Antibody Fv variants against the enamine deaminase RidA

The starting design is an antibody Fv modelled against RidA, a YjgF/YER057c/UK114 family enamine deaminase from Pseudomonadota.

Target sequence: MSGQVGSREDGSPEDSYLGQVERAFANLEAVLQAADCSFDDIIDVTTFHTDPEAQLPTFMPVKDRFFPQRPFPTWTAVGVTWLAGFDLEIKVIARIPAA

Starting design: VH: EVQLVESGGGLVQPGGSLRLSCAASGFTFSDYRMNWVRQAPGKGLEWVSWINSDGGMTYYADSVKGRFTISRDNAKNSLSLQMNSLRDEDTAVYYCARFFFYSPEDTNAVWGQGTTVTVSS VL: DIQMTQSPSSVSASVGDRVTITCRASQGISDYLAWYQQKPGKAPKFLIYAASNLGSGVPSRFSGSGSGTDFTLTISSLQPEDFATYYCLQEGGFPFTFGGGTKVEIK

Binder residues are marked HC (heavy chain) or LC (light chain) and numbered sequentially along each chain; unmarked residues belong to the target. The LC sits on a helical surface that includes Glu22, Pro57 and Pro61. The HC reaches from this surface, past Asp64 and Arg65, to the loop bearing Pro68, Gln69, Arg70 and Phe72. All structures and binding effects described here are computed predictions, not laboratory measurements.

Design 1. LC I29F+S30K replaces an isoleucine that grazes Leu18 and a serine that hydrogen bonds to Glu22. The pair is predicted to be very damaging relative to the start. No reliable pose emerges, so neither substitution can be singled out.

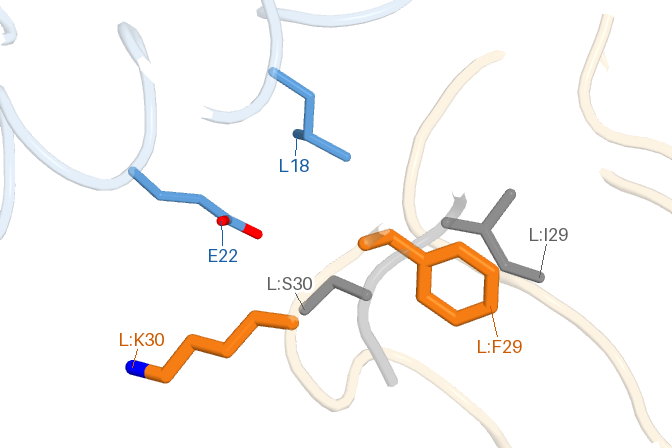
LC I29F+S30K near Leu18 and Glu22, with old side chains in gray, new ones in orange and target residues in blue. Dashes in these pictures mark polar contacts in a single prediction; the discussion ignores those that don't recur across predictions.

Design 2. HC F101Y + LC F94E changes two phenylalanines: the first rests on Pro68, while the second lies against Pro57 and Pro61 and shares a backbone hydrogen bond with Pro57. The design greatly underperforms the start in silico. Its placement is uncertain, but a charge facing two nonpolar proline rings is a plausible liability.

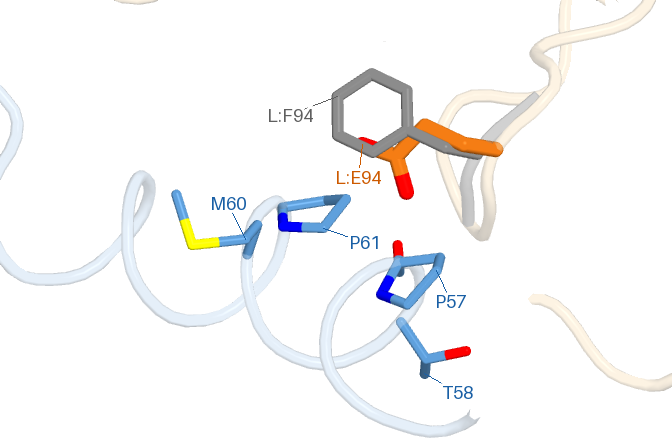
LC F94E, overlaid on the earlier pose, with Pro57, Thr58, Met60 and Pro61.

Design 3. LC F96Y adds a hydroxyl to a ring that contacts Pro61. It is predicted to be tolerated without gain, and the start remains the running best. The tyrosine only brushes Pro61 and LC Tyr32 loses its hydrogen bond to Glu22, suggesting some latitude in both contacts.

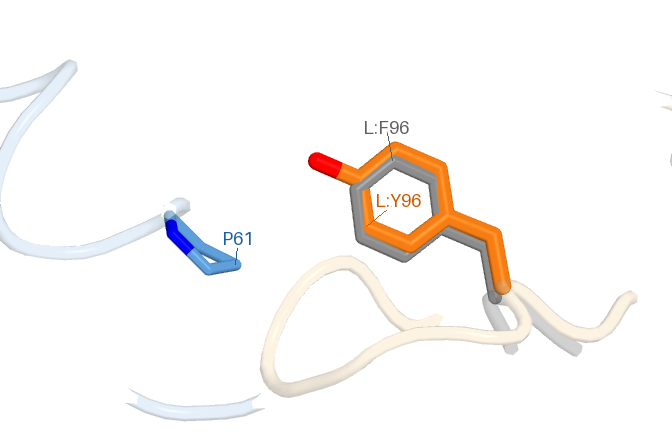
LC F96Y beside Pro61.

Design 4. LC Y32W enlarges a residue that hydrogen bonds to Glu22 and lies across Val62 and Arg65. The substitution is computed to be unfavorable. There is no dependable pose to inspect, though the indole may be too bulky for this space.

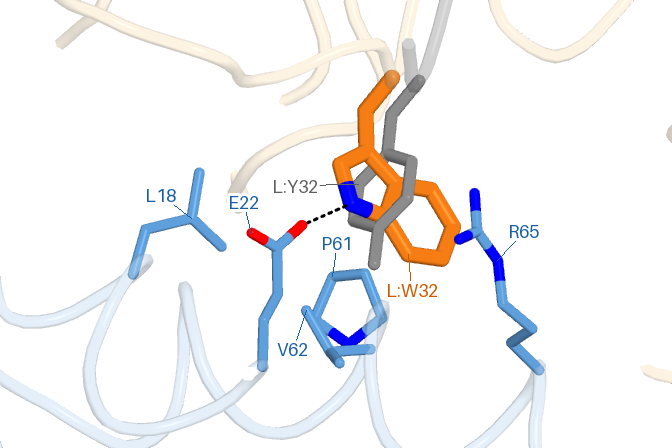
LC Y32W among Leu18, Glu22, Pro61, Val62 and Arg65.

Design 5. HC S30E + LC G93T alters a serine whose backbone hydrogen bonds to Arg70 and a glycine that skims Pro57, Thr58 and Pro61. The design outperforms the start in silico and becomes the running best. HC Glu30 forms a salt bridge with Arg70, and LC Thr93 touches and hydrogen bonds to Thr58. Either polar pairing could account for the gain.

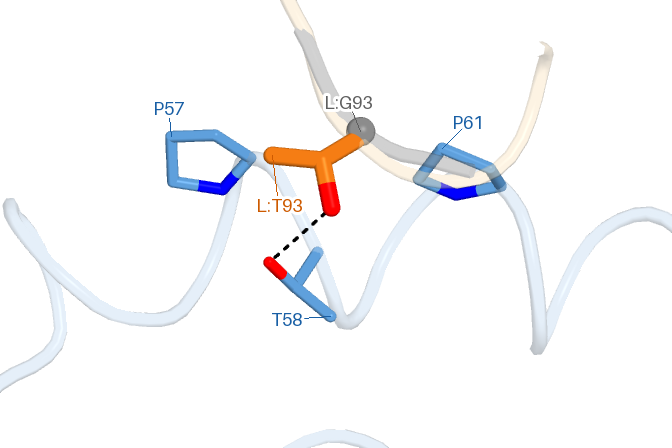
LC G93T with Pro57, Thr58 and Pro61.

Design 6. HC S103T + LC Y32F changes a serine hydrogen bonded to Gln69 and a tyrosine that bonds to Glu22 and contacts Leu18, Val62 and Arg65. The pair is computed to be neutral and is not kept. HC Thr103 rests on Pro68 and Gln69, LC Phe32 retains Val62 and Arg65, and LC Asp31 now lies near the like-charged Glu22. Both lost hydrogen bonds appear dispensable.

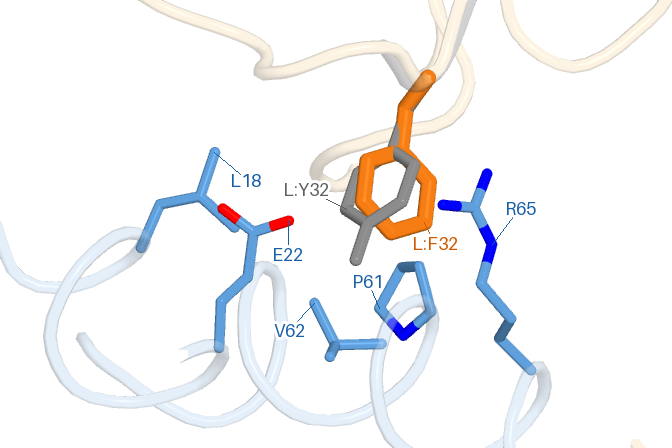
LC Y32F among Leu18, Glu22, Pro61, Val62 and Arg65.

Design 7. HC D31Y + LC D31A replaces two aspartates, salt bridged to Arg70 and Arg65 respectively; the first also touches Gln69. Together they are expected to hurt severely. The model cannot place the variant with confidence, possibly because both arginines lose an acidic partner.

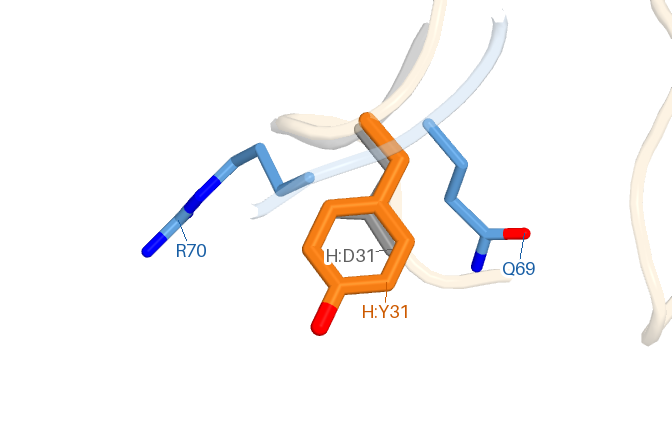
HC D31Y, overlaid on the earlier pose, with Gln69 and Arg70.

Design 8. LC G92V adds a side chain where glycine makes only glancing contact with Pro57, Thr58 and Pro61. It is predicted to be advantageous and joins the running best. The valine reaches Leu18, and burying these two nonpolar side chains together probably supplies the benefit.

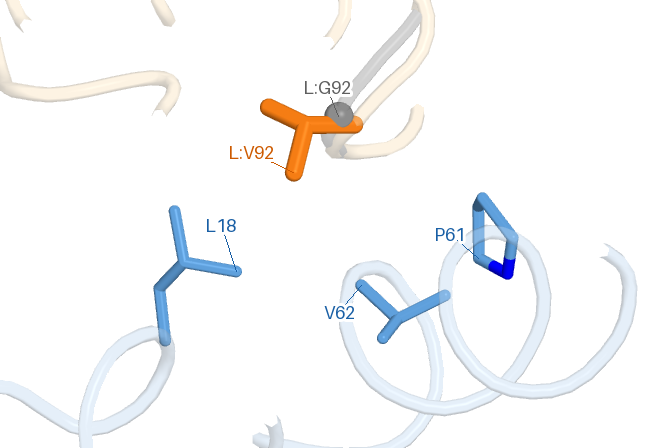
LC G92V with Leu18, Pro61 and Val62.

Design 9. LC D31W exchanges the aspartate paired with Arg65 for a large aromatic residue. This is computed to be highly unfavorable. The tryptophan scarcely reaches Glu22, although LC Tyr32 regains a hydrogen bond to that residue. The missing salt bridge is the likely cost, perhaps compounded by bulk.

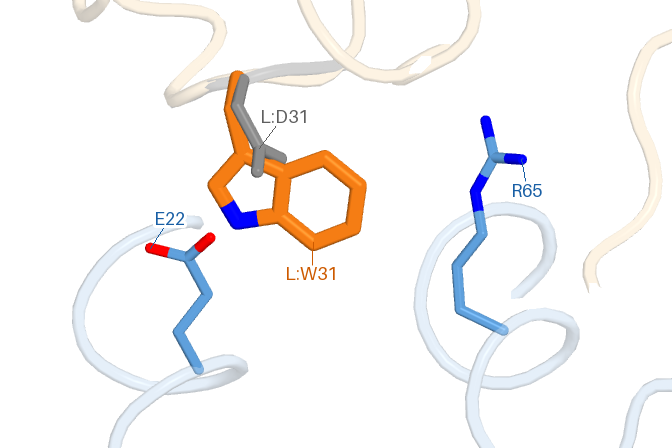
LC D31W near Glu22 and Arg65.

Design 10. HC S103Y enlarges a serine that now only grazes Gln69. The design performs on a par with the running best in silico and is set aside. The tyrosine lies against Gln69 and hydrogen bonds to it, but HC Pro104 loses its own contact there, so the changes may cancel.

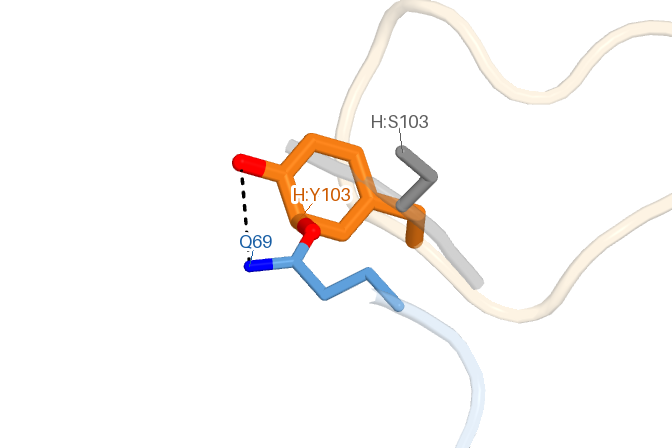
HC S103Y beside Gln69.

Design 11. HC F101H + LC Y32R replaces a phenylalanine now in faint contact with Asp64 and the tyrosine covering Val62 and Arg65. The combination is predicted to be severely damaging. No trustworthy pose results; repulsion between LC Arg32 and Arg65 is one possible cause, but the histidine may contribute.

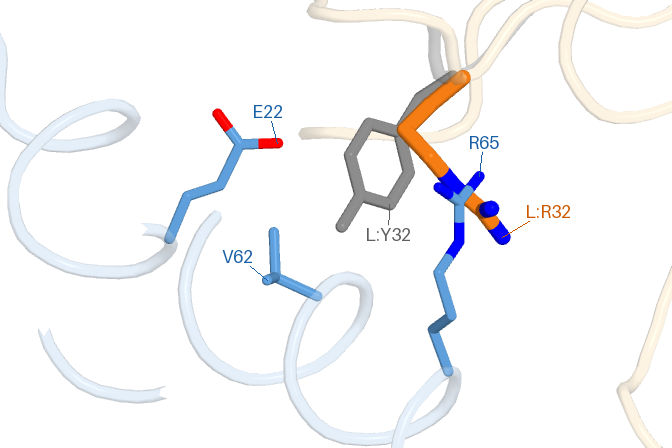
LC Y32R, overlaid on the earlier pose, with Glu22, Val62 and Arg65.

Design 12. HC S53P+F101N changes a serine resting on Phe72 and the same phenylalanine near Asp64. The pair is expected to help, and both substitutions are carried forward. HC Pro53 keeps the Phe72 contact, HC Asn101 meets Pro68 and hydrogen bonds to its backbone, and HC Asp31 picks up Gln69. The gain may reflect the new bond, a loop stiffened by proline, or both.

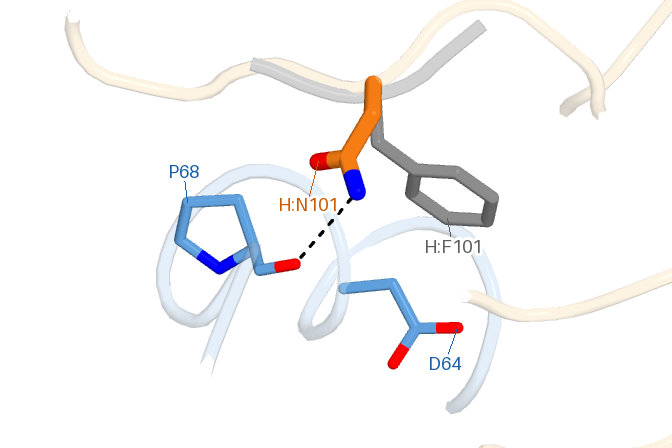
HC F101N with Asp64 and Pro68.

Design 13. HC R33Y+S103N alters a serine touching Gln69 and an arginine that, despite nearby Lys63, salt bridges to Asp64, contacts Pro68 and Phe72, and hydrogen bonds to the backbone of Phe67 and Pro68. In silico, the design underperforms the running best by a wide margin. HC Tyr33 holds only Asp64, with a hydrogen bond, and HC Asn103 makes little contact. HC Glu30 also loses its salt bridge to Arg70. Loss of the arginine's network is the likeliest explanation, though it is not tested alone.

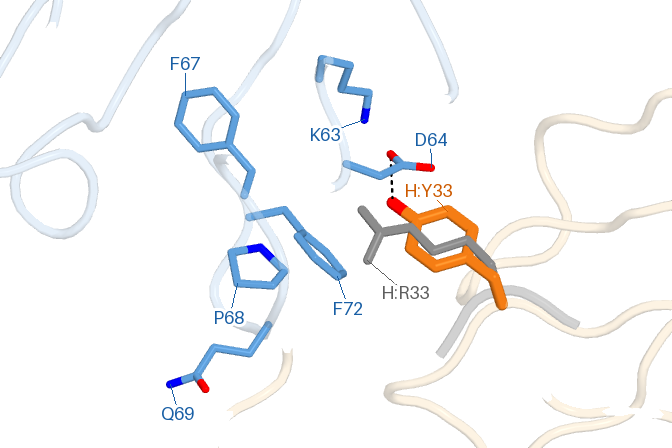
HC R33Y with Lys63, Asp64, Phe67, Pro68, Gln69 and Phe72.

Design 14. HC R33L + LC D31N neutralizes that same arginine and the aspartate paired with Arg65. The result is computed to be strongly unfavorable. No pose is credible, which may reflect losing the salt bridges to Asp64 and Arg65 at once.

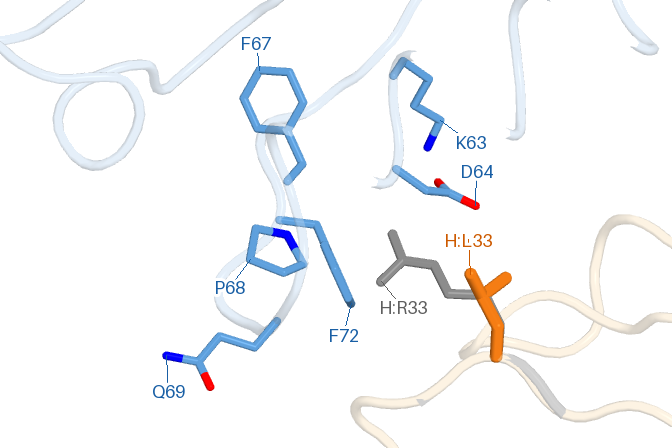
HC R33L, overlaid on the earlier pose, with Lys63, Asp64, Phe67, Pro68, Gln69 and Phe72.

Design 15. HC E30S + LC T93S shortens the glutamate paired with Arg70 and the threonine that touches Pro57 and hydrogen bonds to Thr58. The pair is predicted to be tolerated, leaving the running best unchanged. HC Ser30 bonds to Arg70 through its own backbone, and LC Ser93 keeps the bond to Thr58. This suggests that the glutamate's salt bridge is optional and that either small hydroxyl residue suits Thr58.

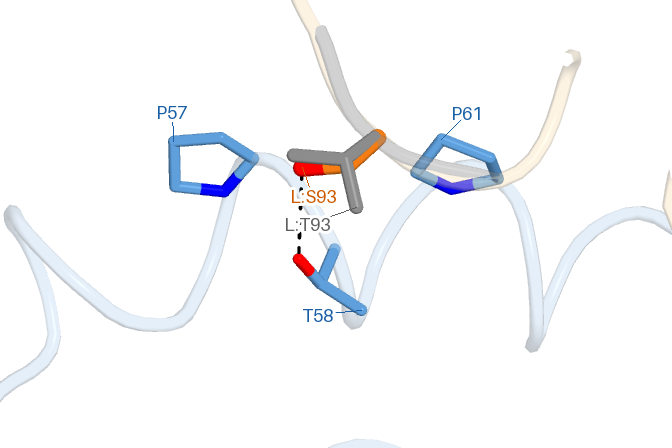
LC T93S with Pro57, Thr58 and Pro61.

Design 16. HC M57Y puts a ring where methionine lies against Met60. It is expected neither to help nor to hurt, and is not adopted. The tyrosine keeps that contact, while HC Trp50 and LC Phe94 also reach Met60, so extra packing here seems to add little.

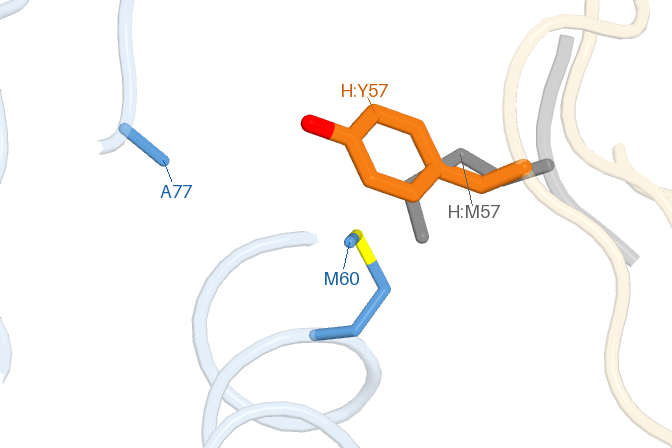
HC M57Y near Met60 and Ala77.

Design 17. LC T93F replaces the threonine that contacts Pro57 and hydrogen bonds to Thr58. The substitution is predicted to be very damaging. The ring lies on Leu18 and Thr58 but cannot form the hydrogen bond, implying that this position needs a hydroxyl, a small size, or both.

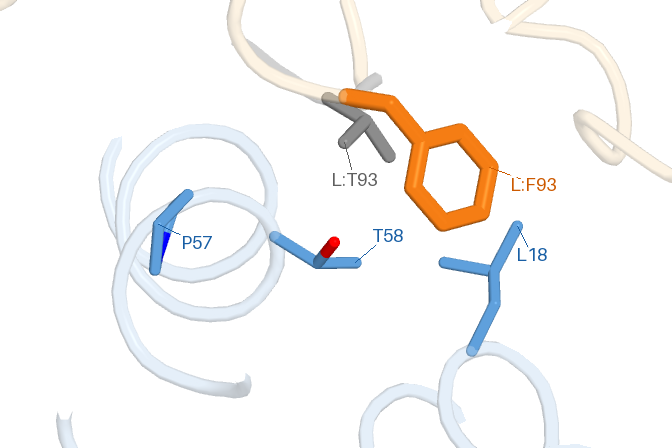
LC T93F with Leu18, Pro57 and Thr58.

Design 18. LC F94P changes the residue that covers Pro57 and Pro61 and bonds backbone to backbone with Pro57. It is expected to hurt greatly. The proline touches only Pro57, and HC contacts with Gln69 and Arg70 thin out, although HC Met57 gains Leu56. Proline has neither a backbone NH to donate nor an aromatic ring, which probably explains the loss.

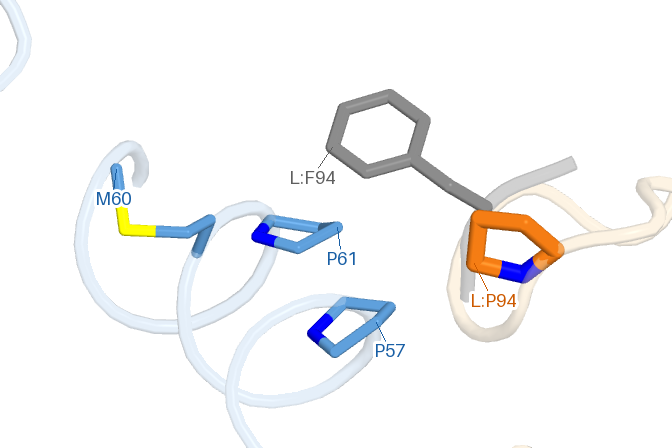
LC F94P with Pro57, Met60 and Pro61.

The overall best is design 12, which carries HC S30E+S53P+F101N and LC G92V+G93T. It far outperforms the start in silico, and its interface is modelled with confidence.

Final design: VH: EVQLVESGGGLVQPGGSLRLSCAASGFTFEDYRMNWVRQAPGKGLEWVSWINPDGGMTYYADSVKGRFTISRDNAKNSLSLQMNSLRDEDTAVYYCARFFNYSPEDTNAVWGQGTTVTVSS VL: DIQMTQSPSSVSASVGDRVTITCRASQGISDYLAWYQQKPGKAPKFLIYAASNLGSGVPSRFSGSGSGTDFTLTISSLQPEDFATYYCLQEVTFPFTFGGGTKVEIK

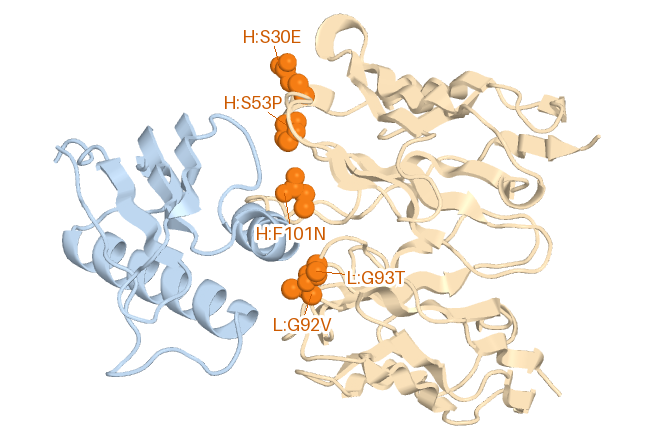
The whole final complex, with the target in pale blue, the binder in pale orange and side chains that differ from the start as orange spheres.

Against this target, the predictions favor complementary charges: aspartate at LC 31 for Arg65 and, on the evidence of paired substitutions, arginine at HC 33 for Asp64 and aspartate at HC 31 for Arg70. On the helices, they favor a compact nonpolar residue at LC 92 for Leu18, a small hydroxyl residue at LC 93 for Thr58, phenylalanine at LC 94 for Pro57 and Pro61, and tyrosine or phenylalanine at LC 32 for Val62 and Arg65. At the target loop, they favor HC Pro53 and HC Asn101 together. HC 30, HC 57, HC 103 and LC 96 accept the alternatives tried. The changes to avoid, by these predictions, are removing the three charges above, enlarging LC 32 or LC 93, and giving up the ring and backbone NH at LC 94.